The binder, a nanobody, covered a patch of strands and adjoining loops on a bacterial DUF2283 domain-containing protein. This surface was rich in acidic side chains, interspersed with hydrophobic and aromatic ones.

Target sequence: MKLEYDAEADAAYIRLSDKLSHQTEEESDVCIVDYDEKGHVVAIELLSVFGFAGTSLYALVQKGLLSSENAESLLRELRNALVTA

Starting nanobody: QVQLQESGGGLVMTGGSLRLSCAVSGRIYVGYIIAWFRQAPGKEREFVSGMLLIGDETYSADSVKDRFTISRDKTKNTVYLQMNSLKPEDTAVYYCAAVRIGYVDLDTPASGYAYWGQGTQVTVSS

Modelled complex:
């Protein structure tokens, strides 16, 4: 699991798998998700991270697309990235 | 829809410099790669230099990596190719192209890119 944060754009790109992306869905205005050929989540792009990262990640948990453990881990990483930016 | 427009091409002497611009319009997310390709007469399009928009990671073909630099201006939604120490063999039409990260490998041939500009001619004379 690899996370990149862009402070100027307030955006993050999260790679969950080395498998290629097959389909991209805008799950919300601030959450874009890439899926592999079998429909598994392989990447997440978050916009407006400062205000919406938690909402976006937990919406994916509610849809069964992300575990709550992974959502919590990603939020910790994003909070650390925001402090050091 | 993403649209790309190249500019900055022209005629330049061997050893000279030129900066190409790729103006990006439409909704583009940080999860994209922007790359420059070039095509000389009678040849296939070849990769020149590319950039991941998130984190600004760049990569260039070995033939140009010491002379060409890709960069961007986030405020203008523009990607640049700075070309230094130009040689006659750099003569080509230069294209910018875009694709979302994860659909292709970093060194993907032109056929893997989804969006293309119209191209700008660079001619390097002796």
């Amino acid at each position: 699991m690899k996370l990149e944060y862009d402070a100027e754009a307030d955006a993050a790109y999260i790679r969950l798998s080395d498998k290629l992306s097959h389909q991209t869905e805008e799950e919300s205005d601030v959450c874009i998700v890439d899926y592999d050929e079998k429909g598994h989540v392989v990447a997440i792009e978050l916009l407006s991270v400062f205000g919406f990262a938690g909402t976006s990640l937990y919406a994916l948990v509610q849809k069964g697309l992300l575990s709550s453990e992974n959502a919590e881990s990603l939020l910790r990483e994003l909070r650390n990235a925001l402090v050091t930016a | 829809q993403v649209q790309l427009q190249e500019s900055g091409g022209g005629l330049v002497m061997t050893g000279g410099s030129l900066r190409l611009s790729c103006a990006v319009s439409g909704r583009i997310y940080v999860g994209y790669i922007i790359a420059w390709f070039r095509q000389a007469p009678g040849k296939e399009r070849e990769f020149v230099s590319g950039m991941l928009l998130i984190g600004d990671e760049t990569y260039s073909a070995d033939s140009v990596k010491d002379r060409f630099t890709i960069s961007r201006d986030k405020t203008k939604n523009t990607v640049y190719l700075q070309m230094n120490s130009l040689k006659p063999e750099d003569t080509a039409v230069y294209y910018c192209a875009a694709v979302r990260i994860g659909y292709v490998d970093l060194d993907t041939p032109a056929s893997g890119y989804a969006y293309w500009g119209q191209g700008t001619q660079v001619t390097v004379s002796s």

Residues were numbered sequentially along each chain, not by an antibody scheme. All structures and binding changes were computed, and none was measured at the bench. Each round modified the best design so far, called the reference. Substitutions always refer to the binder.

## Round 1: G31R and I101M

G31R with I101M was predicted to weaken binding greatly. In the reference, the backbone of G31 (CDR1) hydrogen-bonded to target E45, and I101 (CDR3) rested against target Y13. The variant could not be placed reliably on the target, and the two effects could not be separated.

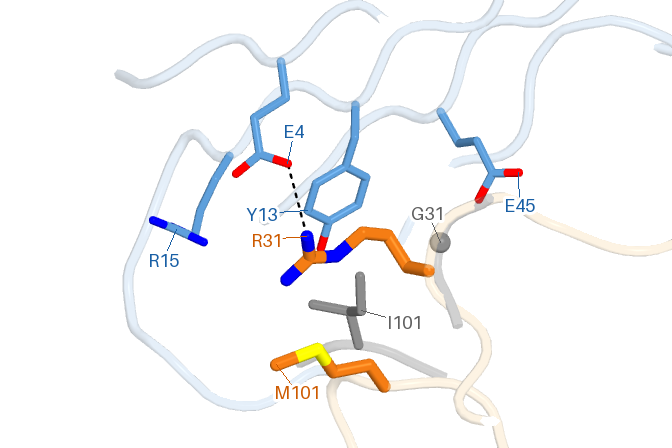
G31R and I101M near target E4, Y13, R15 and E45, with old side chains gray, new ones orange and target residues blue, as in all close-ups. Dashes in these pictures mark polar contacts in a single prediction; only those that persist from model to model count as bonds in the text.

## Round 2: D107I

For mutant D107I, modelled binding was enhanced. Neither aspartate nor isoleucine at this CDR3 position touched the target consistently, so contacts did not explain the gain. Removing a negative charge may have suited the acidic target. D107I entered the reference.

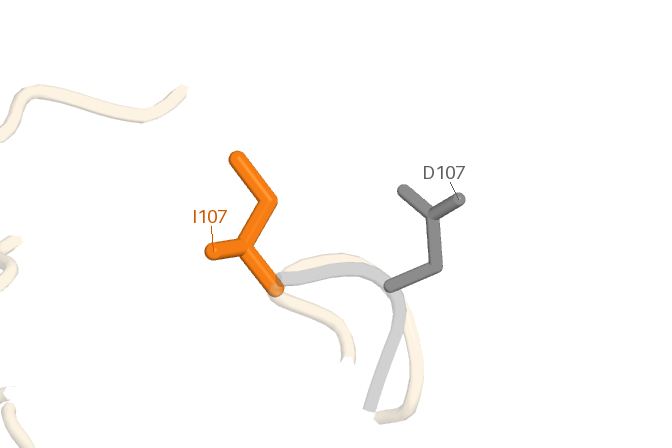
D107I, with no target residue close enough to draw.

## Round 3: Y103P

Y103P came next, and the prediction was sharply reduced binding. Y103 in CDR3 had lain along target S21, H22 and Q23, hydrogen-bonding to T24 and to the backbone of Q23 and T24. The variant had no dependable binding mode, probably because proline lacks the aromatic ring and hydroxyl and also constrains the loop.

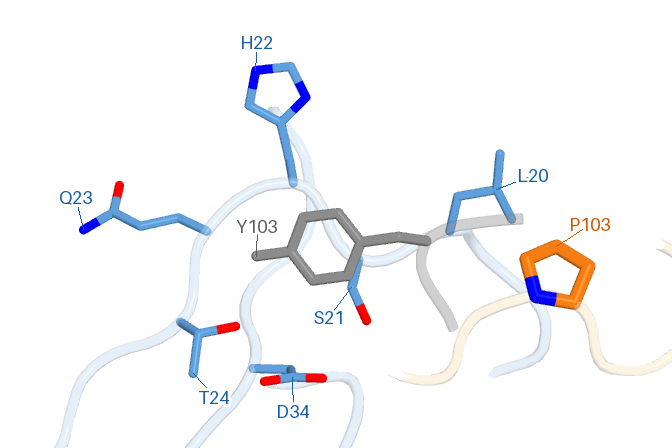
Y103P laid onto the earlier design's pose, near target S21, H22, Q23 and T24.

## Round 4: G102V and Y103F

With G102V and Y103F together, the computed interaction was severely undermined. G102 in CDR3 had shared a backbone-to-backbone hydrogen bond with target S21. Valine added bulk there while phenylalanine removed the hydroxyl at 103. Either could have left the complex as uncertain as it was.

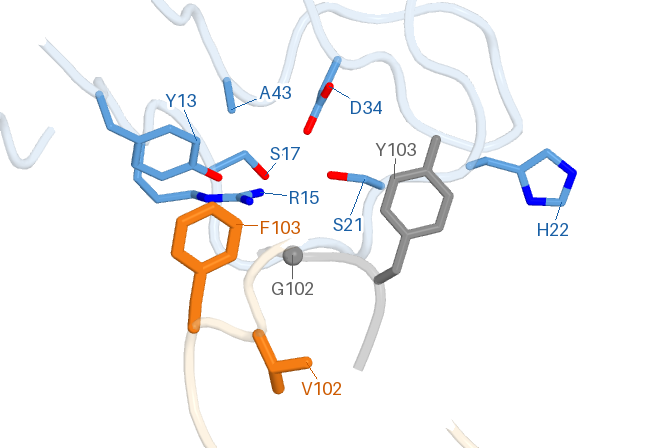
G102V and Y103F laid onto the earlier design's pose, near target R15, S21, H22 and D34.

## Round 5: Y29F and G102L

With Y29F and G102L, predicted binding came out far weaker than for the reference. Y29 in CDR1 had hydrogen-bonded to target E26 and leaned on I32, E45 and L47. Phenylalanine kept the ring without the hydroxyl, and leucine put a large side chain at the S21 contact. No trustworthy complex emerged.

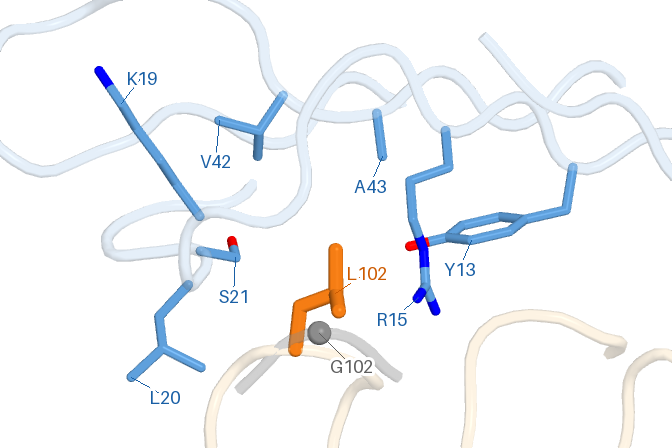
G102L near target Y13, R15, L20 and S21.

## Round 6: V30H and G102N

V30H with G102N was expected to weaken binding drastically. V30 in CDR1 had nestled against target A11 and E45, its backbone hydrogen-bonding to E45. The variant's position on the target was unresolved, and because G102 changed too, the round said little about histidine at 30.

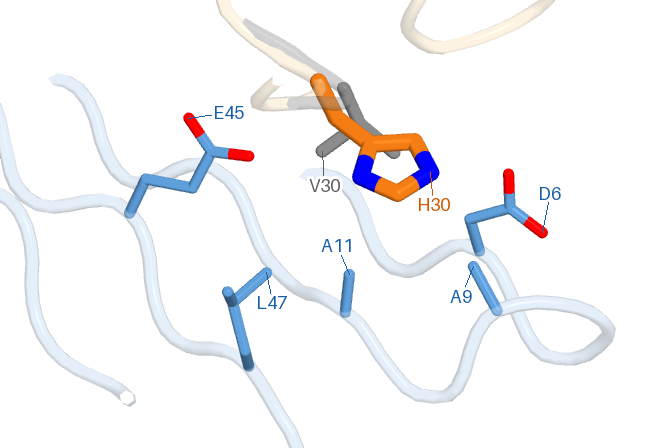
V30H near target D6, A9, A11, E45 and L47.

## Round 7: G102E

For mutant G102E, computed binding was greatly diminished, with no reliable placement on the target. This time the glycine was replaced alone. Since hydrophobic, polar and acidic replacements had all accompanied large losses, the backbone bond to target S21 probably required the close approach or flexibility that glycine allows.

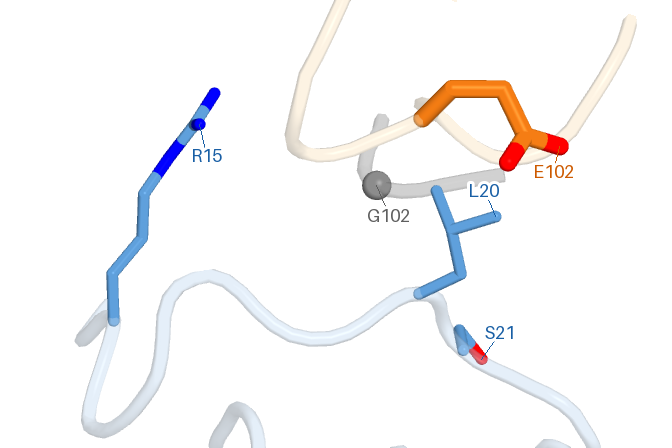
G102E near target R15, L20 and S21.

## Round 8: Y29M

The call for Y29M was little change in predicted binding. Methionine only grazed target E45, giving up the tyrosine's hydrogen bond to E26 and its contact with I32 and L47. Those interactions thus appeared dispensable. The reference kept tyrosine.

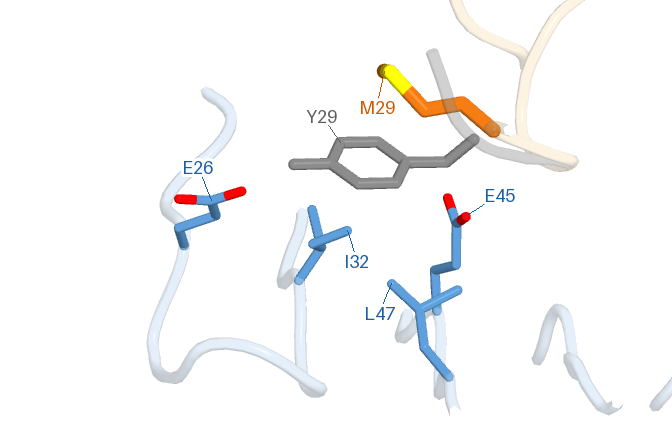
Y29M near target E26, I32, E45 and L47.

## Round 9: I101A

I101A undermined the modelled interaction. Alanine formed a backbone hydrogen bond to target Y13 but lost the isoleucine's packing against that residue. A methyl group was probably too small to cover the aromatic ring, and isoleucine stayed.

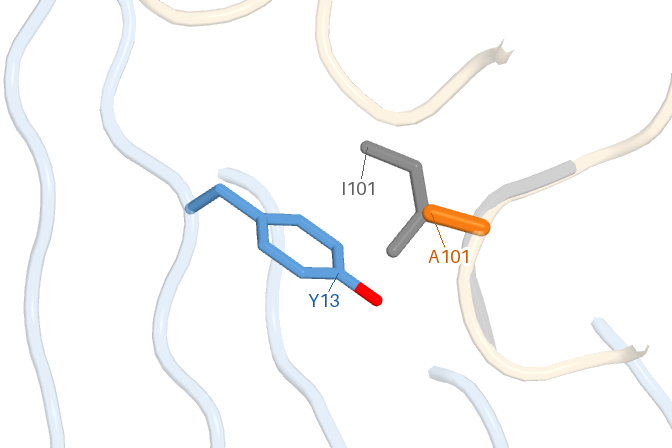
I101A beside target Y13.

## Round 10: Y29N

With Y29N, predicted binding came out about equal to the reference. Asparagine retained contact with target L47 but not with E26, I32 or E45. Position 29 therefore seemed to tolerate even a small polar residue, though the substitution was not adopted.

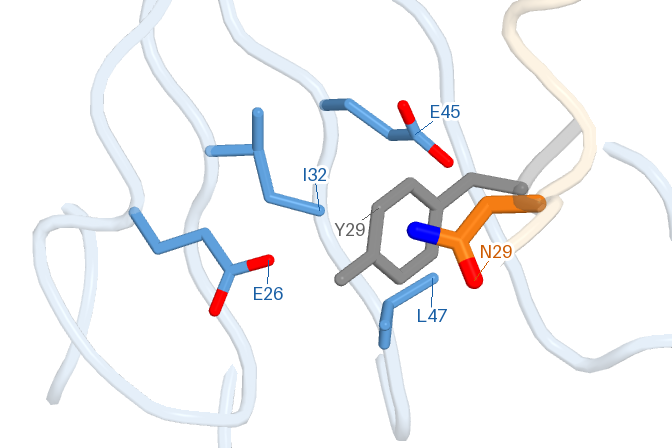
Y29N near target E26, I32, E45 and L47.

## Round 11: V104L

V104L in CDR3 was predicted to weaken binding. Both valine and leucine merely brushed target L20. Elsewhere, binder I101 gained a backbone hydrogen bond to target Y13, and binder D105 settled against L20. These added contacts did not account for the loss, and valine stayed.

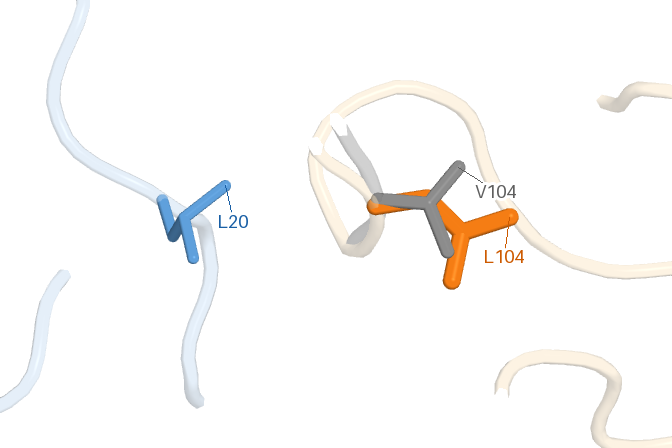
V104L beside target L20.

## Round 12: L53H

For mutant L53H, computed binding was essentially preserved. L53 in CDR2 had made glancing contact with target D6, and histidine made no lasting contact. Binder I54 gained contact with target Y5, while Y29 lost target L47 and K74 lost its salt bridge to target E8. The reference was unchanged.

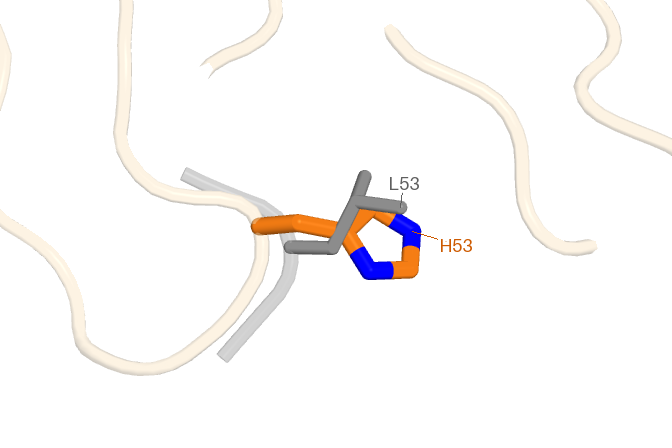
L53H, with no target residue close enough to draw.

## Round 13: R27L and L52R

R27L and L52R were tried together, and the prediction was enhanced binding. In CDR1, leucine gave up the salt bridge from R27 to target E26. In CDR2, where L52 had made no steady contact, arginine formed a salt bridge to target E4. Binder I101 also gained a backbone hydrogen bond to target Y13.

The new charge pair was a plausible contributor, but neither substitution was tested alone. Both entered the reference.

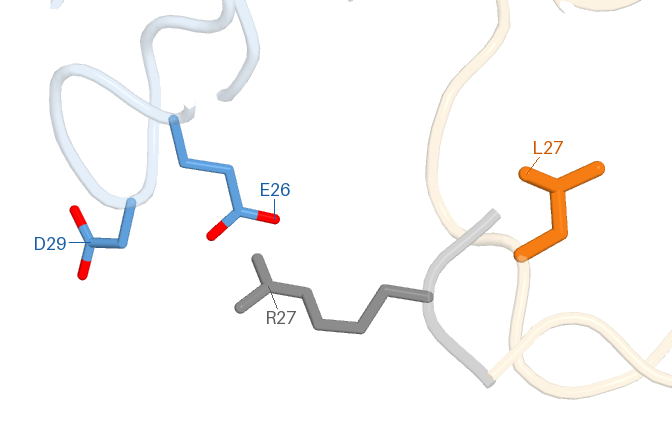
R27L near target E26 and D29.

## Round 14: Y29L

Y29L reinforced the modelled interaction. Leucine kept the contacts with target I32, E45 and L47 and dropped those with E26, including the hydrogen bond. Its compact, branched side chain may have fitted this partly hydrophobic patch better than tyrosine. Methionine and asparagine, tried on an earlier reference, had covered less of it and brought no gain. Y29L was carried forward.

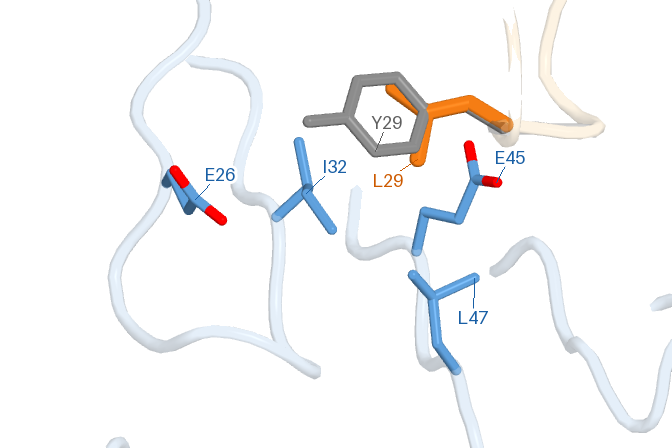
Y29L near target E26, I32, E45 and L47.

## Round 15: G31R and G102D

With G31R and G102D, predicted binding came out far below the reference, and no credible complex was obtained. Both glycines had bonded through their backbones, to target E45 and S21 respectively. The loss matched the other G102 variants, so the effect of G31R itself remained unknown.

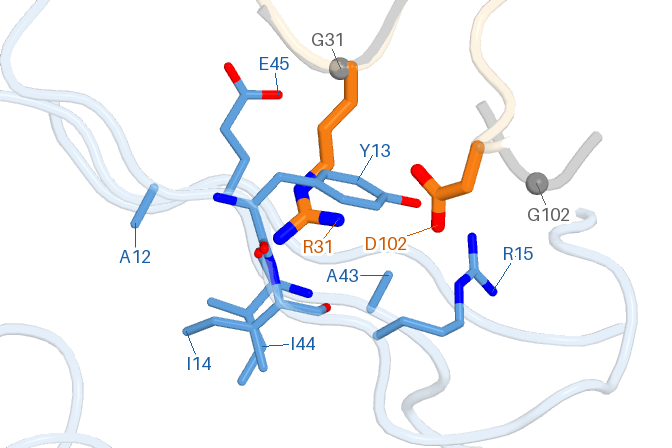
G31R and G102D laid onto the earlier design's pose, near target Y13, R15 and E45.

## Round 16: R100P

R100P was predicted to weaken binding severely. R100 in CDR3 had formed salt bridges with target D34 and E45 while lying against T24 and D34. The variant found no well-defined position. Loss of the charge, distortion of the loop by proline, or both could have been responsible.

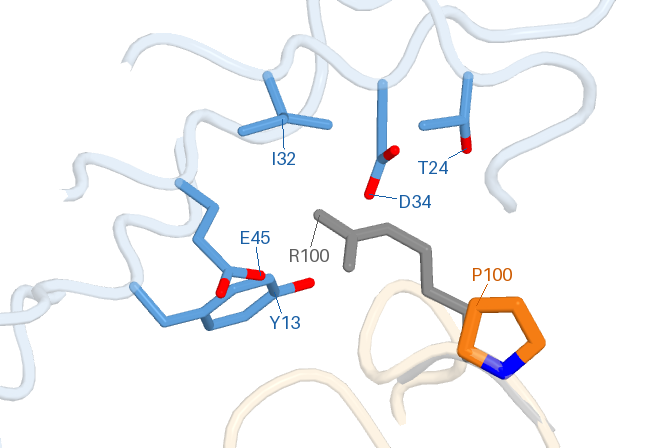
R100P laid onto the earlier design's pose, near target T24, D34 and E45.

## Round 17: I28V

For mutant I28V, expected binding was preserved. Both side chains at this CDR1 position only skimmed target L47, so removing a methyl group apparently mattered little. Isoleucine was retained.

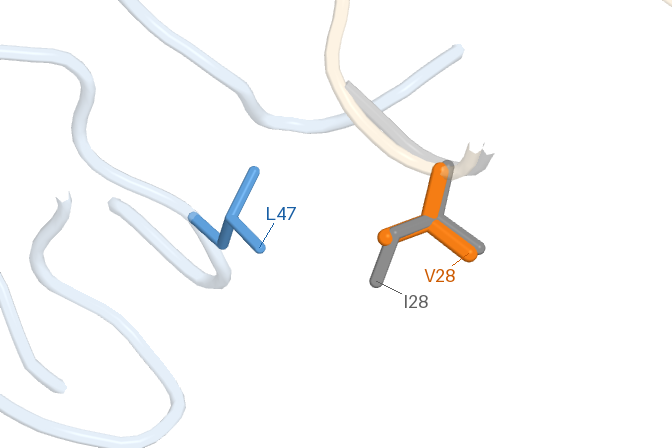
I28V beside target L47.

## What the predictions favored

The best design came from round 14 and carried R27L, Y29L, L52R and D107I. Its interface was modelled with confidence, and its predicted binding was far better than that of the starting design.

Final nanobody: QVQLQESGGGLVMTGGSLRLSCAVSGLILVGYIIAWFRQAPGKEREFVSGMRLIGDETYSADSVKDRFTISRDKTKNTVYLQMNSLKPEDTAVYYCAAVRIGYVDLITPASGYAYWGQGTQVTVSS

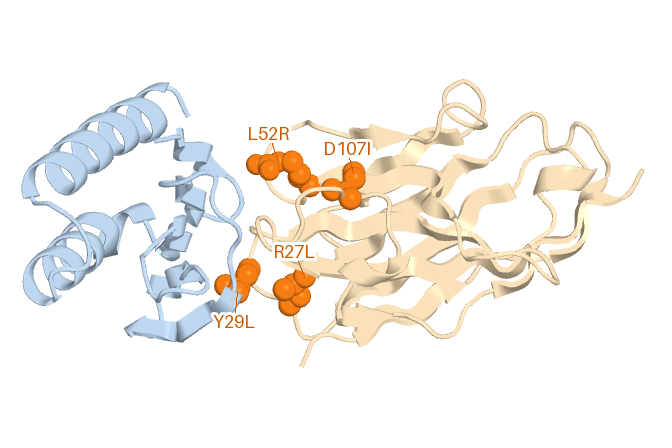
The final complex, with the target pale blue, the binder pale orange and the side chains that differ from the start as orange spheres.

The predictions favored a CDR3 core of arginine at 100 for target D34 and E45, a sizeable hydrophobic residue at 101 for Y13, glycine at 102 for the S21 backbone, and tyrosine at 103 along S21 to T24. In CDR1, leucine at 29 suited target I32 and L47, while binder V30 and G31 offered their backbones to E45.

Positive side chains met the acidic residues in the final model: binder R52 paired with target E4, and framework R72 and K74 with D6. Binder I54 lay across target E4 to D6 and Y13. R72, K74 and I54 were never varied, so their importance was untested. Isoleucine was preferred to aspartate at 107 despite making no steady contact, and bonds to target E26 appeared unnecessary.

The predictions argued most strongly against a side chain at 102 or proline at 100 or 103, and also against alanine at 101 and leucine at 104. Arginine at 31 appeared only in poorly faring double mutants, which warranted caution without establishing a cause.